Nanobody design against the Sporolactobacillus phage gp6-like head-tail connector protein

Target sequence: MPLTVDTLKSQLRIDSTDDDAFISELLAEAQDYIIHSVDSTQDISVYETHLMFDRACALLVGHWYFNRQQSYTASRMLPLDIPFGVTEIISMLRGIMIITPDPTTTSTGGGF

Starting nanobody, numbered sequentially along the chain like the target: QVQLVESGGGLVQPGGSLRLSCAASGSISSNVEYGWYRQAPGKQRELVAHIFPSGGTLYADSVKGRFTISRDNAKNTVYLQMNSLKPEDTAVYYCNEDDADDFVYDLLKGGGGASWGQGTQVTVSS

The predicted pose of the binder on its target:
Amino acid sequence: MPLTVDTLKSQLRIDSTDDDAFISELLAEAQDYIIHSVDSTQDISVYETHLMFDRACALLVGHWYFNRQQSYTASRMLPLDIPFGVTEIISMLRGIMIITPDPTTTSTGGGF
Amino acid sequence: QVQLVESGGGLVQPGGSLRLSCAASGSISSNVEYGWYRQAPGKQRELVAHIFPSGGTLYADSVKGRFTISRDNAKNTVYLQMNSLKPEDTAVYYCNEDDADDFVYDLLKGGGGASWGQGTQVTVSS
Repeated sequence: MPLTVDTLKSQLRIDSTDDDAFISELLAEAQDYIIHSVDSTQDISVYETHLMFDRACALLVGHWYFNRQQSYTASRMLPLDIPFGVTEIISMLRGIMIITPDPTTTSTGGGF
Repeated sequence: QVQLVESGGGLVQPGGSLRLSCAASGSISSNVEYGWYRQAPGKQRELVAHIFPSGGTLYADSVKGRFTISRDNAKNTVYLQMNSLKPEDTAVYYCNEDDADDFVYDLLKGGGGASWGQGTQVTVSS
């Protein structure tokens, strides 16, 4: 289920459309950050099948959005200050997303 | 209208184990998540572990590998297995219930949903 600006705004309790373009930009940056932290060789469509990916992105966007005042002189808050839960989700996704050869997974019907 | 009751706290030596329980009753939503929080003297309450409806879990770095959260949906009970306890784990431990749709917002605003238990004391001391 792909995360949209409207879904993000709902989760973050943002009622205005004034910041839609900014939120859209933050979402793209959050997705890129998570994907490159986990496994940049996997397509985003794989990540979008996992609720944990969406939650990590929402946490990052919310953190950057609500703290934008504190970092306006830097023009954009980069992920030097990662909110609680994001690092744990990255670690969990690495365990799920890493496609390593499993001696039992070459079969499509056997279930080894 | 959810009521949460923690139990299982106590005094334990460093390296010991405790299992906390949180029994939920009352008007329980079908889309709820649970978390364990702790508050040491003079510190703010912090999230220790969280469990999603799907069974996925999150842990604070300070407890990762030592604590395990689990839930028994038939009993509406959440557990926290605490192994290899350290003096810095000494705190009052609170169970928290949150709607899955509110988790991100609540966490960003300081953690936790509206429904809290009364807490159970864990003391790790030689």

All structures and outcomes here were predicted by computation, and none was measured.

Round 1 changed the binder's CDR3: D to Y at position 102, F to Y at 103 and K to I at 109. D102 had formed a salt bridge with target R13, F103 had rested on target R55, and K109 had no steady partner. The change seemed to hurt predicted binding. No reliable pose emerged, though losing the salt bridge was a plausible cost.

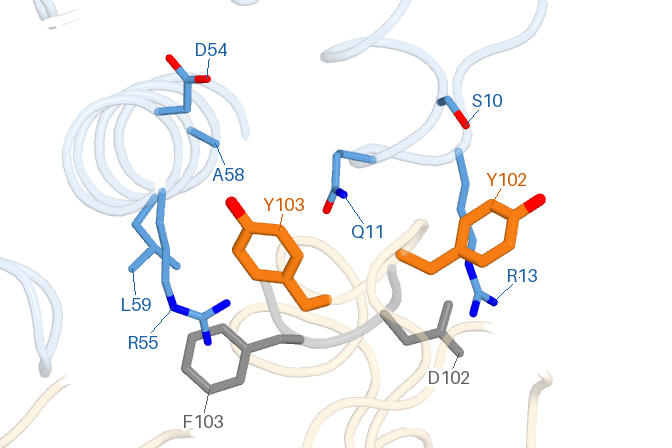
D to Y at 102 and F to Y at 103 near target R13 and R55, with old side chains gray, new ones orange and target residues blue. Only one of the repeated predictions is pictured each time, with dashes for its possible hydrogen bonds; only those that persist from model to model count as bonds in the text.

Round 2 made E to Y at position 33, F to T at 103, L to K at 107 and L to V at 108. E33 had paired with target R55, where F103 also lay, and the leucines had covered target L59, G62, H63 and F84. The short version: binding was predicted to be far worse. The binder could not be placed confidently, perhaps because a charge pair and hydrophobic cover went together.

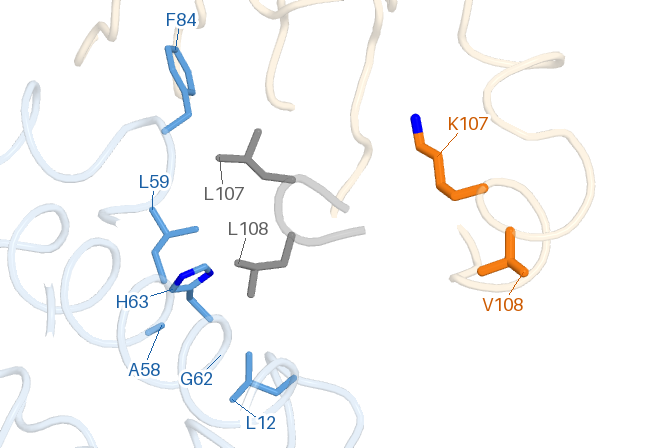
L to K at 107 and L to V at 108, laid onto the earlier pose near target L59, H63 and F84.

Round 3 made F to T at position 103 and L to Y at 107. F103 had touched target R55, and L107 target L59 and F84. The modelled grip was about as tight as before, and the start remained the running best. T103 still reached R55, while Y107 met target P83 and F84, and binder L108 left L59. Both positions appeared to tolerate some variation.

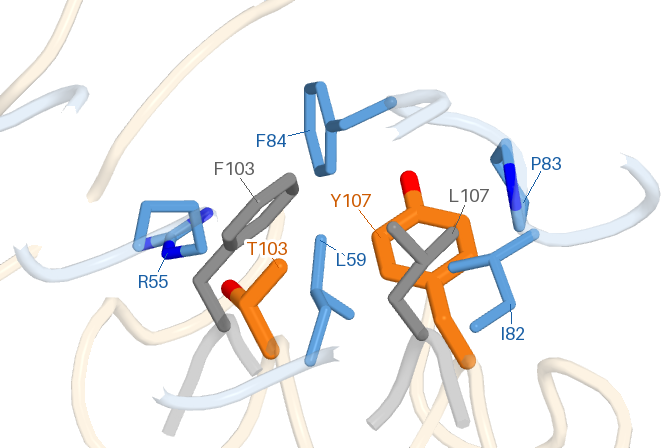
F to T at 103 and L to Y at 107 near target R55, P83 and F84.

Round 4 made G to R at position 56, which had no steady contact, and Y to S at 105, which had lain against target L12 and R13. For this pair, the predicted verdict was strongly unfavorable. There was no dependable pose. Serine may have been too small to replace the ring, but the arginine could also have contributed.

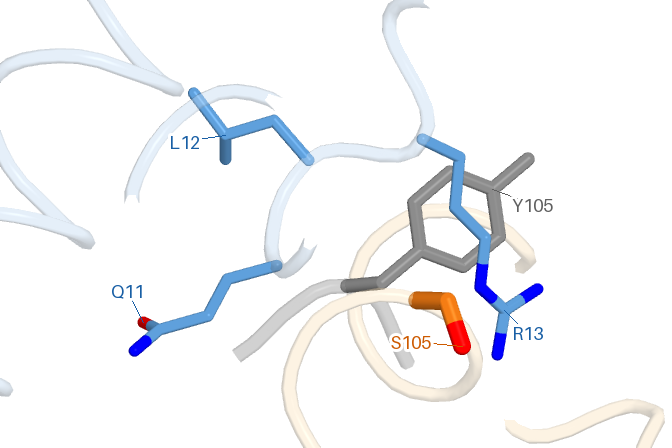
Y to S at 105, laid onto the earlier pose near target L12 and R13.

Round 5 made Y to M at position 34, a CDR1 residue with no steady target contact. With it, the binder was predicted to rank below the running best. The pose was uncertain and contacts did not explain the loss; the tyrosine may have supported the binder's own structure.

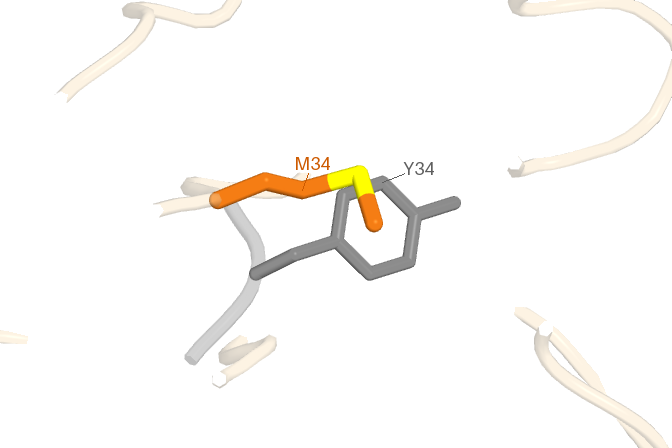
Y to M at 34, with no target residue close enough to draw.

Round 6 made D to N at position 102, Y to K at 105 and K to L at 109. D102 had paired with target R13, Y105 had touched target L12 and R13, and K109 had been free. These changes seemed to hurt predicted binding badly. No pose was trustworthy. Removing an acid and adding a base near the positive R13 probably made a poor electrostatic match.

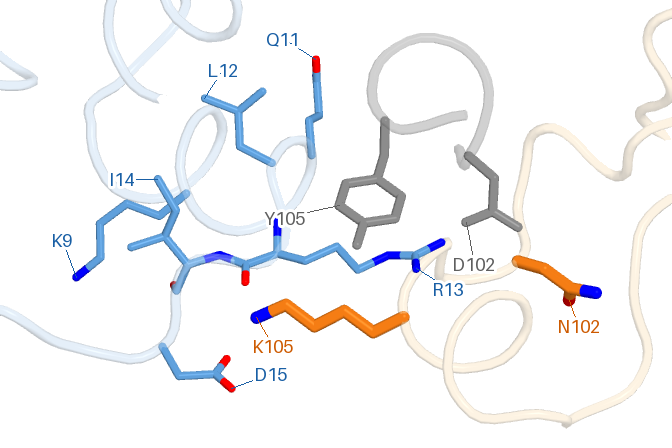
D to N at 102 and Y to K at 105, laid onto the earlier pose near target L12 and R13.

Round 7 changed CDR2: F to E at position 52 and P to I at 53. F52 had rested on target M52 and R55, while P53 had no steady partner. In short, better binding was expected, and this became the running best. E52 kept both contacts and added a salt bridge to R55, and the backbone of binder A100 gained a hydrogen bond to the same arginine. These polar bonds may have helped, though I53, still without a partner, could have reshaped the loop.

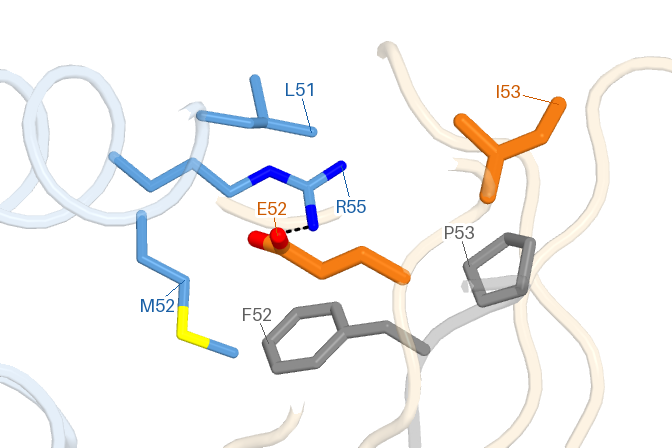
F to E at 52 and P to I at 53 near target L51, M52 and R55.

Round 8 made G to D at position 56, which had grazed target M52, and Y to N at 105, which had covered target L12 and R13. The variant's predicted grip was looser. D56 had no steady contact and N105 kept only R13. The pose shifted, breaking binder E33's salt bridge to target R55 and bringing binder E46 near the like-charged target E88. Losing the ring against L12 may have let the binder slide.

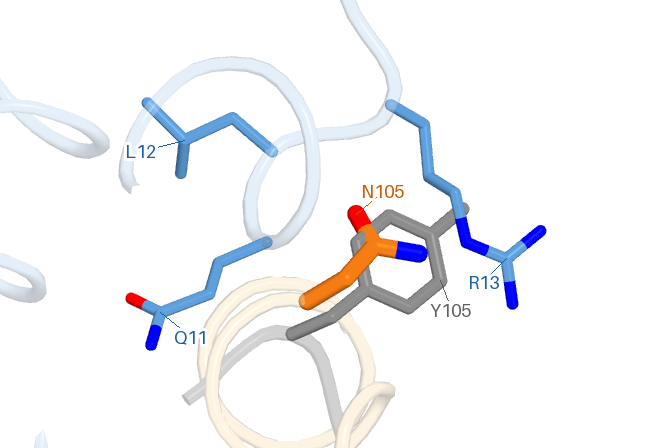
Y to N at 105 near target Q11, L12 and R13.

Round 9 made T to A at position 57 in CDR2, where threonine had only brushed target M52 and M92. The computed verdict was favorable, and the mutation was kept. A57 made no steady contact, but the pose moved so that binder L58 settled on target M92 and E52 stopped packing against target R55. The smaller side chain may have let its neighbor seat better.

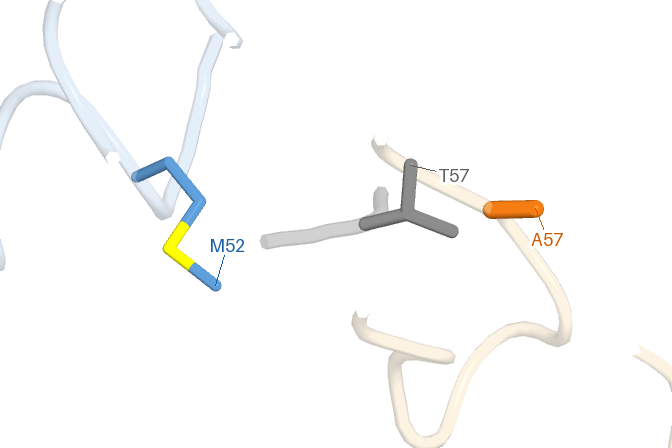
T to A at 57 near target M52.

Round 10 made E to F at position 52, S to N at 54 and G to D at 56. E52 by then lay against target L51, and the others had no steady partners. With these, the binder was predicted to rank above the running best, and replaced it. F52 spanned target L51, M52 and R55, N54 met L51, and D56 met M52. The restored ring probably suited this largely hydrophobic patch in the shifted pose, although its share was not isolated.

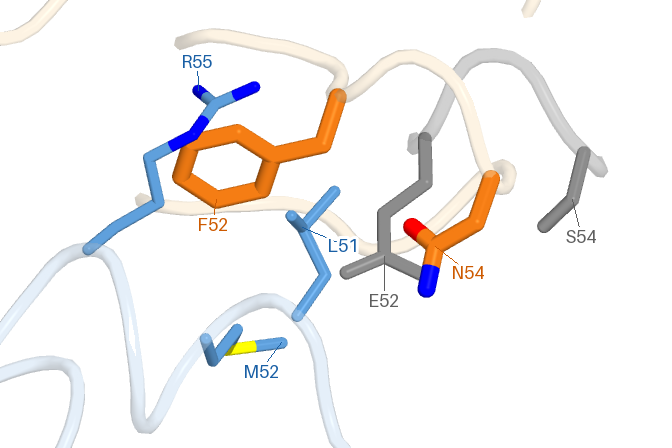
E to F at 52 and S to N at 54 near target L51, M52 and R55.

Round 11 made I to T at position 28, D to I at 98, L to M at 107 and K to F at 109. Only L107 had held steady contacts, with target L59 and F84. The set seemed to help predicted binding, and all four were carried forward. M107 kept those contacts, F109 reached target F66, and T28 and I98 stayed off the target. The new aromatic pairing was a plausible contributor.

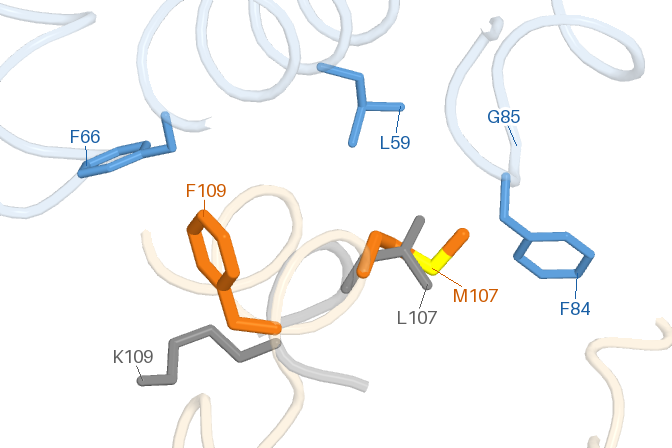
L to M at 107 and K to F at 109 near target L59, F66 and F84.

Round 12 made I to K at position 53 and A to F at 100, which had lightly touched target L51 and R55, respectively. The short version: much worse predicted binding. K53 had no steady partner, and F100 pressed on L51 and R55, while binder L47, N54 and K64 lost target F84, L51 and M92. The added bulk may have pried other contacts apart.

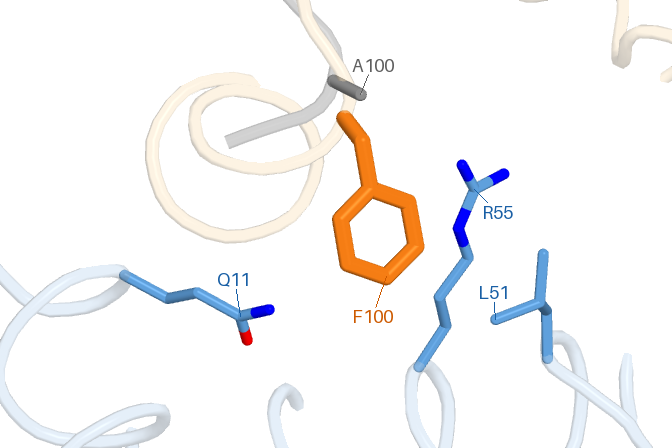
A to F at 100 near target L51 and R55.

Round 13 made L to T at position 108, where leucine had nestled among target L59, G62, H63 and P83. The modelled grip was looser than before. T108 retained only G62, and binder L58 and K64 lost target M52 and M92. The smaller, polar threonine likely underfilled this site.

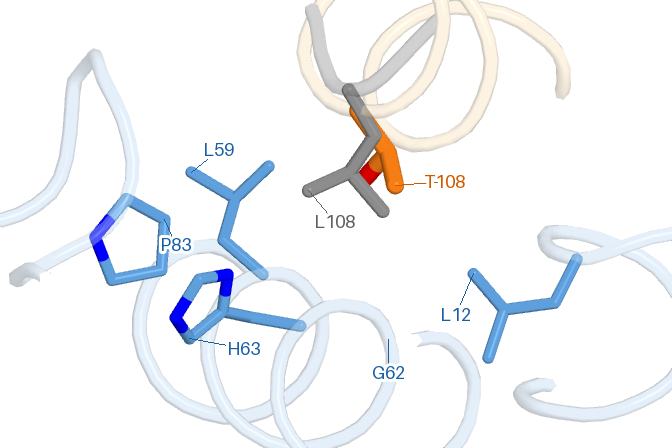
L to T at 108 near target L59, G62, H63 and P83.

Round 14 made N to S at position 54, D to K at 56, F to A at 103 and F to K at 109. N54 and, faintly, D56 had touched target L51, F103 target R55, and F109 target F66. Taken together, the predicted verdict was very unfavorable. S54 lost its contact and A103 scarcely reached R55, although K56 met target M52 and K109 stayed on F66. Binder F52 also left L51, so thinner packing at several sites was the likely cause.

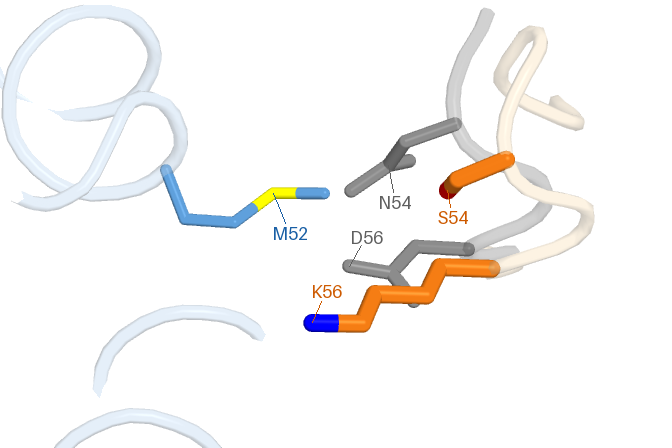
N to S at 54 and D to K at 56 near target M52, with the old binder laid onto the new pose.

Round 15 made F to W at position 52, Y to H at 59 and Y to P at 105. F52 had covered target L51, M52 and R55, Y59 target M92, and Y105 target L12 and R13. The binder was predicted to rank far below the running best. In a shifted pose, W52 kept its partners, H59 only skimmed M92, and P105 moved to target L59. Proline may have distorted CDR3 as well as removing the ring.

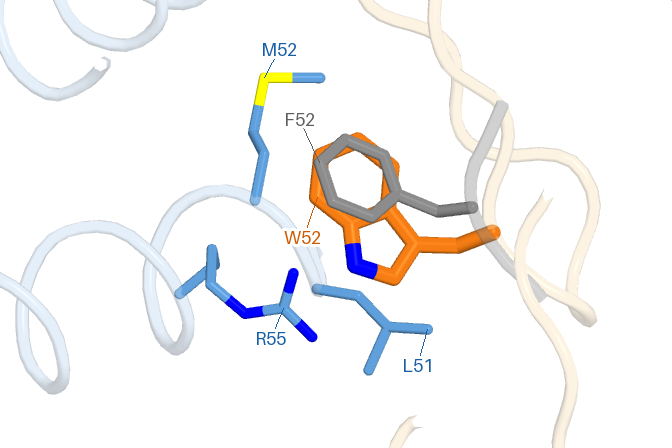
F to W at 52 near target L51, M52 and R55.

Round 16 made F to Y at position 109, which had leaned on target F66. The change seemed to do little to predicted binding and was not kept. Y109 held F66 and hydrogen-bonded to the backbone of target G62, but binder M107 lost target L59. Gain and loss may have cancelled.

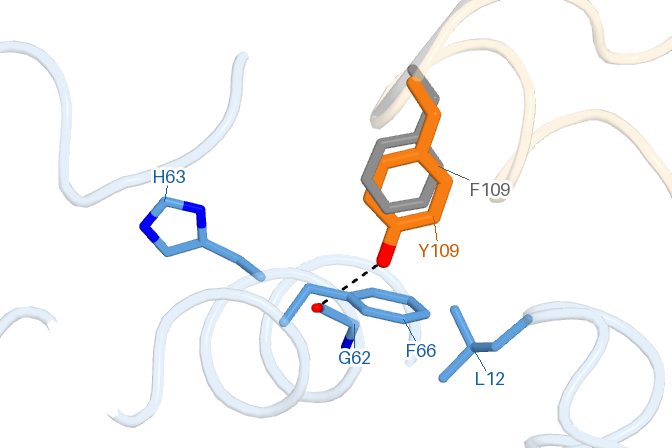
F to Y at 109 near target G62 and F66.

Round 17 made M to L at position 107, L to R at 108 and F to P at 109. This stretch had covered target L59, G62, H63, F66, P83 and F84. In brief, far worse binding was expected. The pose moved, R108 went to F66, and L107 and P109 only grazed L59 and H63. Since leucine had served at 107 earlier, the new charge and the proline were the likelier causes.

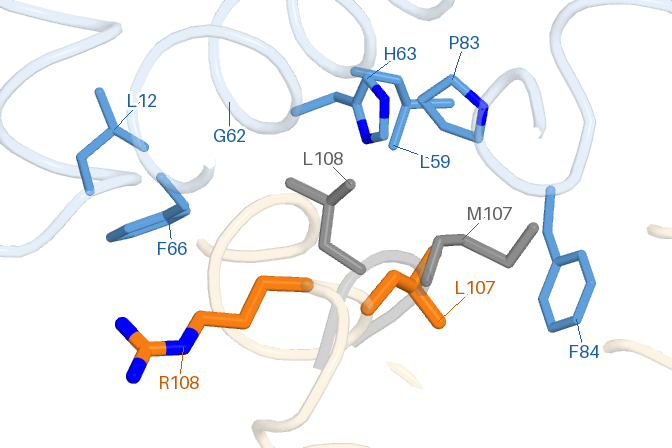
M to L at 107 and L to R at 108 near target L59, H63 and F66.

Round 18 made F to N at position 109, replacing the ring that lay on target F66. The variant's predicted grip was looser. N109 had no steady contact, which, alongside the tolerated tyrosine, suggested that F66 favored an aromatic partner.

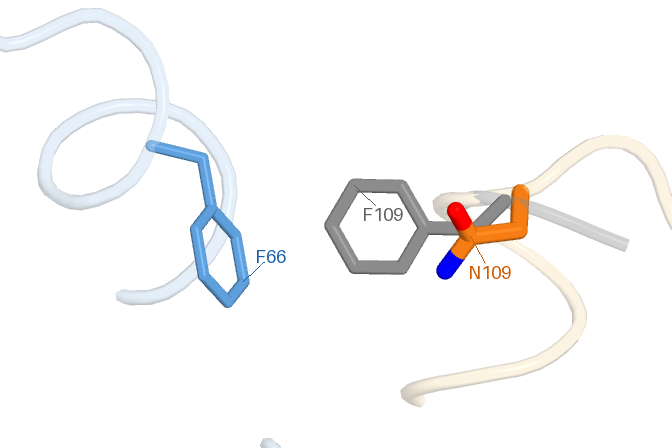
F to N at 109 near target F66.

The overall best was the design from round 11, with a confidently modelled interface and far better predicted binding than the start. It carried I to T at 28, P to I at 53, S to N at 54, G to D at 56, T to A at 57, D to I at 98, L to M at 107 and K to F at 109.

Final sequence: QVQLVESGGGLVQPGGSLRLSCAASGSTSSNVEYGWYRQAPGKQRELVAHIFINGDALYADSVKGRFTISRDNAKNTVYLQMNSLKPEDTAVYYCNEIDADDFVYDMLFGGGGASWGQGTQVTVSS

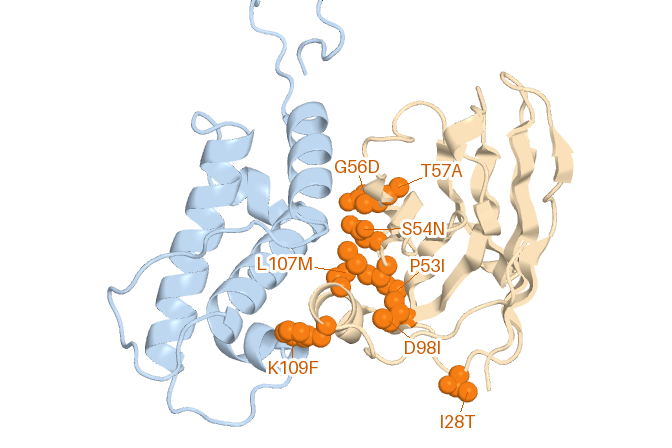
The final complex, with the target pale blue, the binder pale orange and side chains that differ from the start as orange spheres.

The predictions favored a largely hydrophobic CDR3: V104 on target A58 and L59, Y105 on target L12 and R13, methionine or leucine at 107 on target L59 and F84, leucine at 108 beside target G62 and H63, and an aromatic ring at 109 on target F66. Single mutations supported the choices at 108 and 109 most directly. In CDR2, they favored F52 and N54 around target L51, a small residue at 57, and L58 and Y59 toward target I89 and M92. The acids E33 and D102 paired with target R55 and R13, F103 also lay on R55, and framework L47 and K64 reached target F84 and S91.

The predictions argued against small polar residues at 108 or 109 and methionine at 34. Variants that replaced Y105, removed either paired acid, added bulk at 100 or put proline in CDR3 also fared worse, though those mutations always came with others.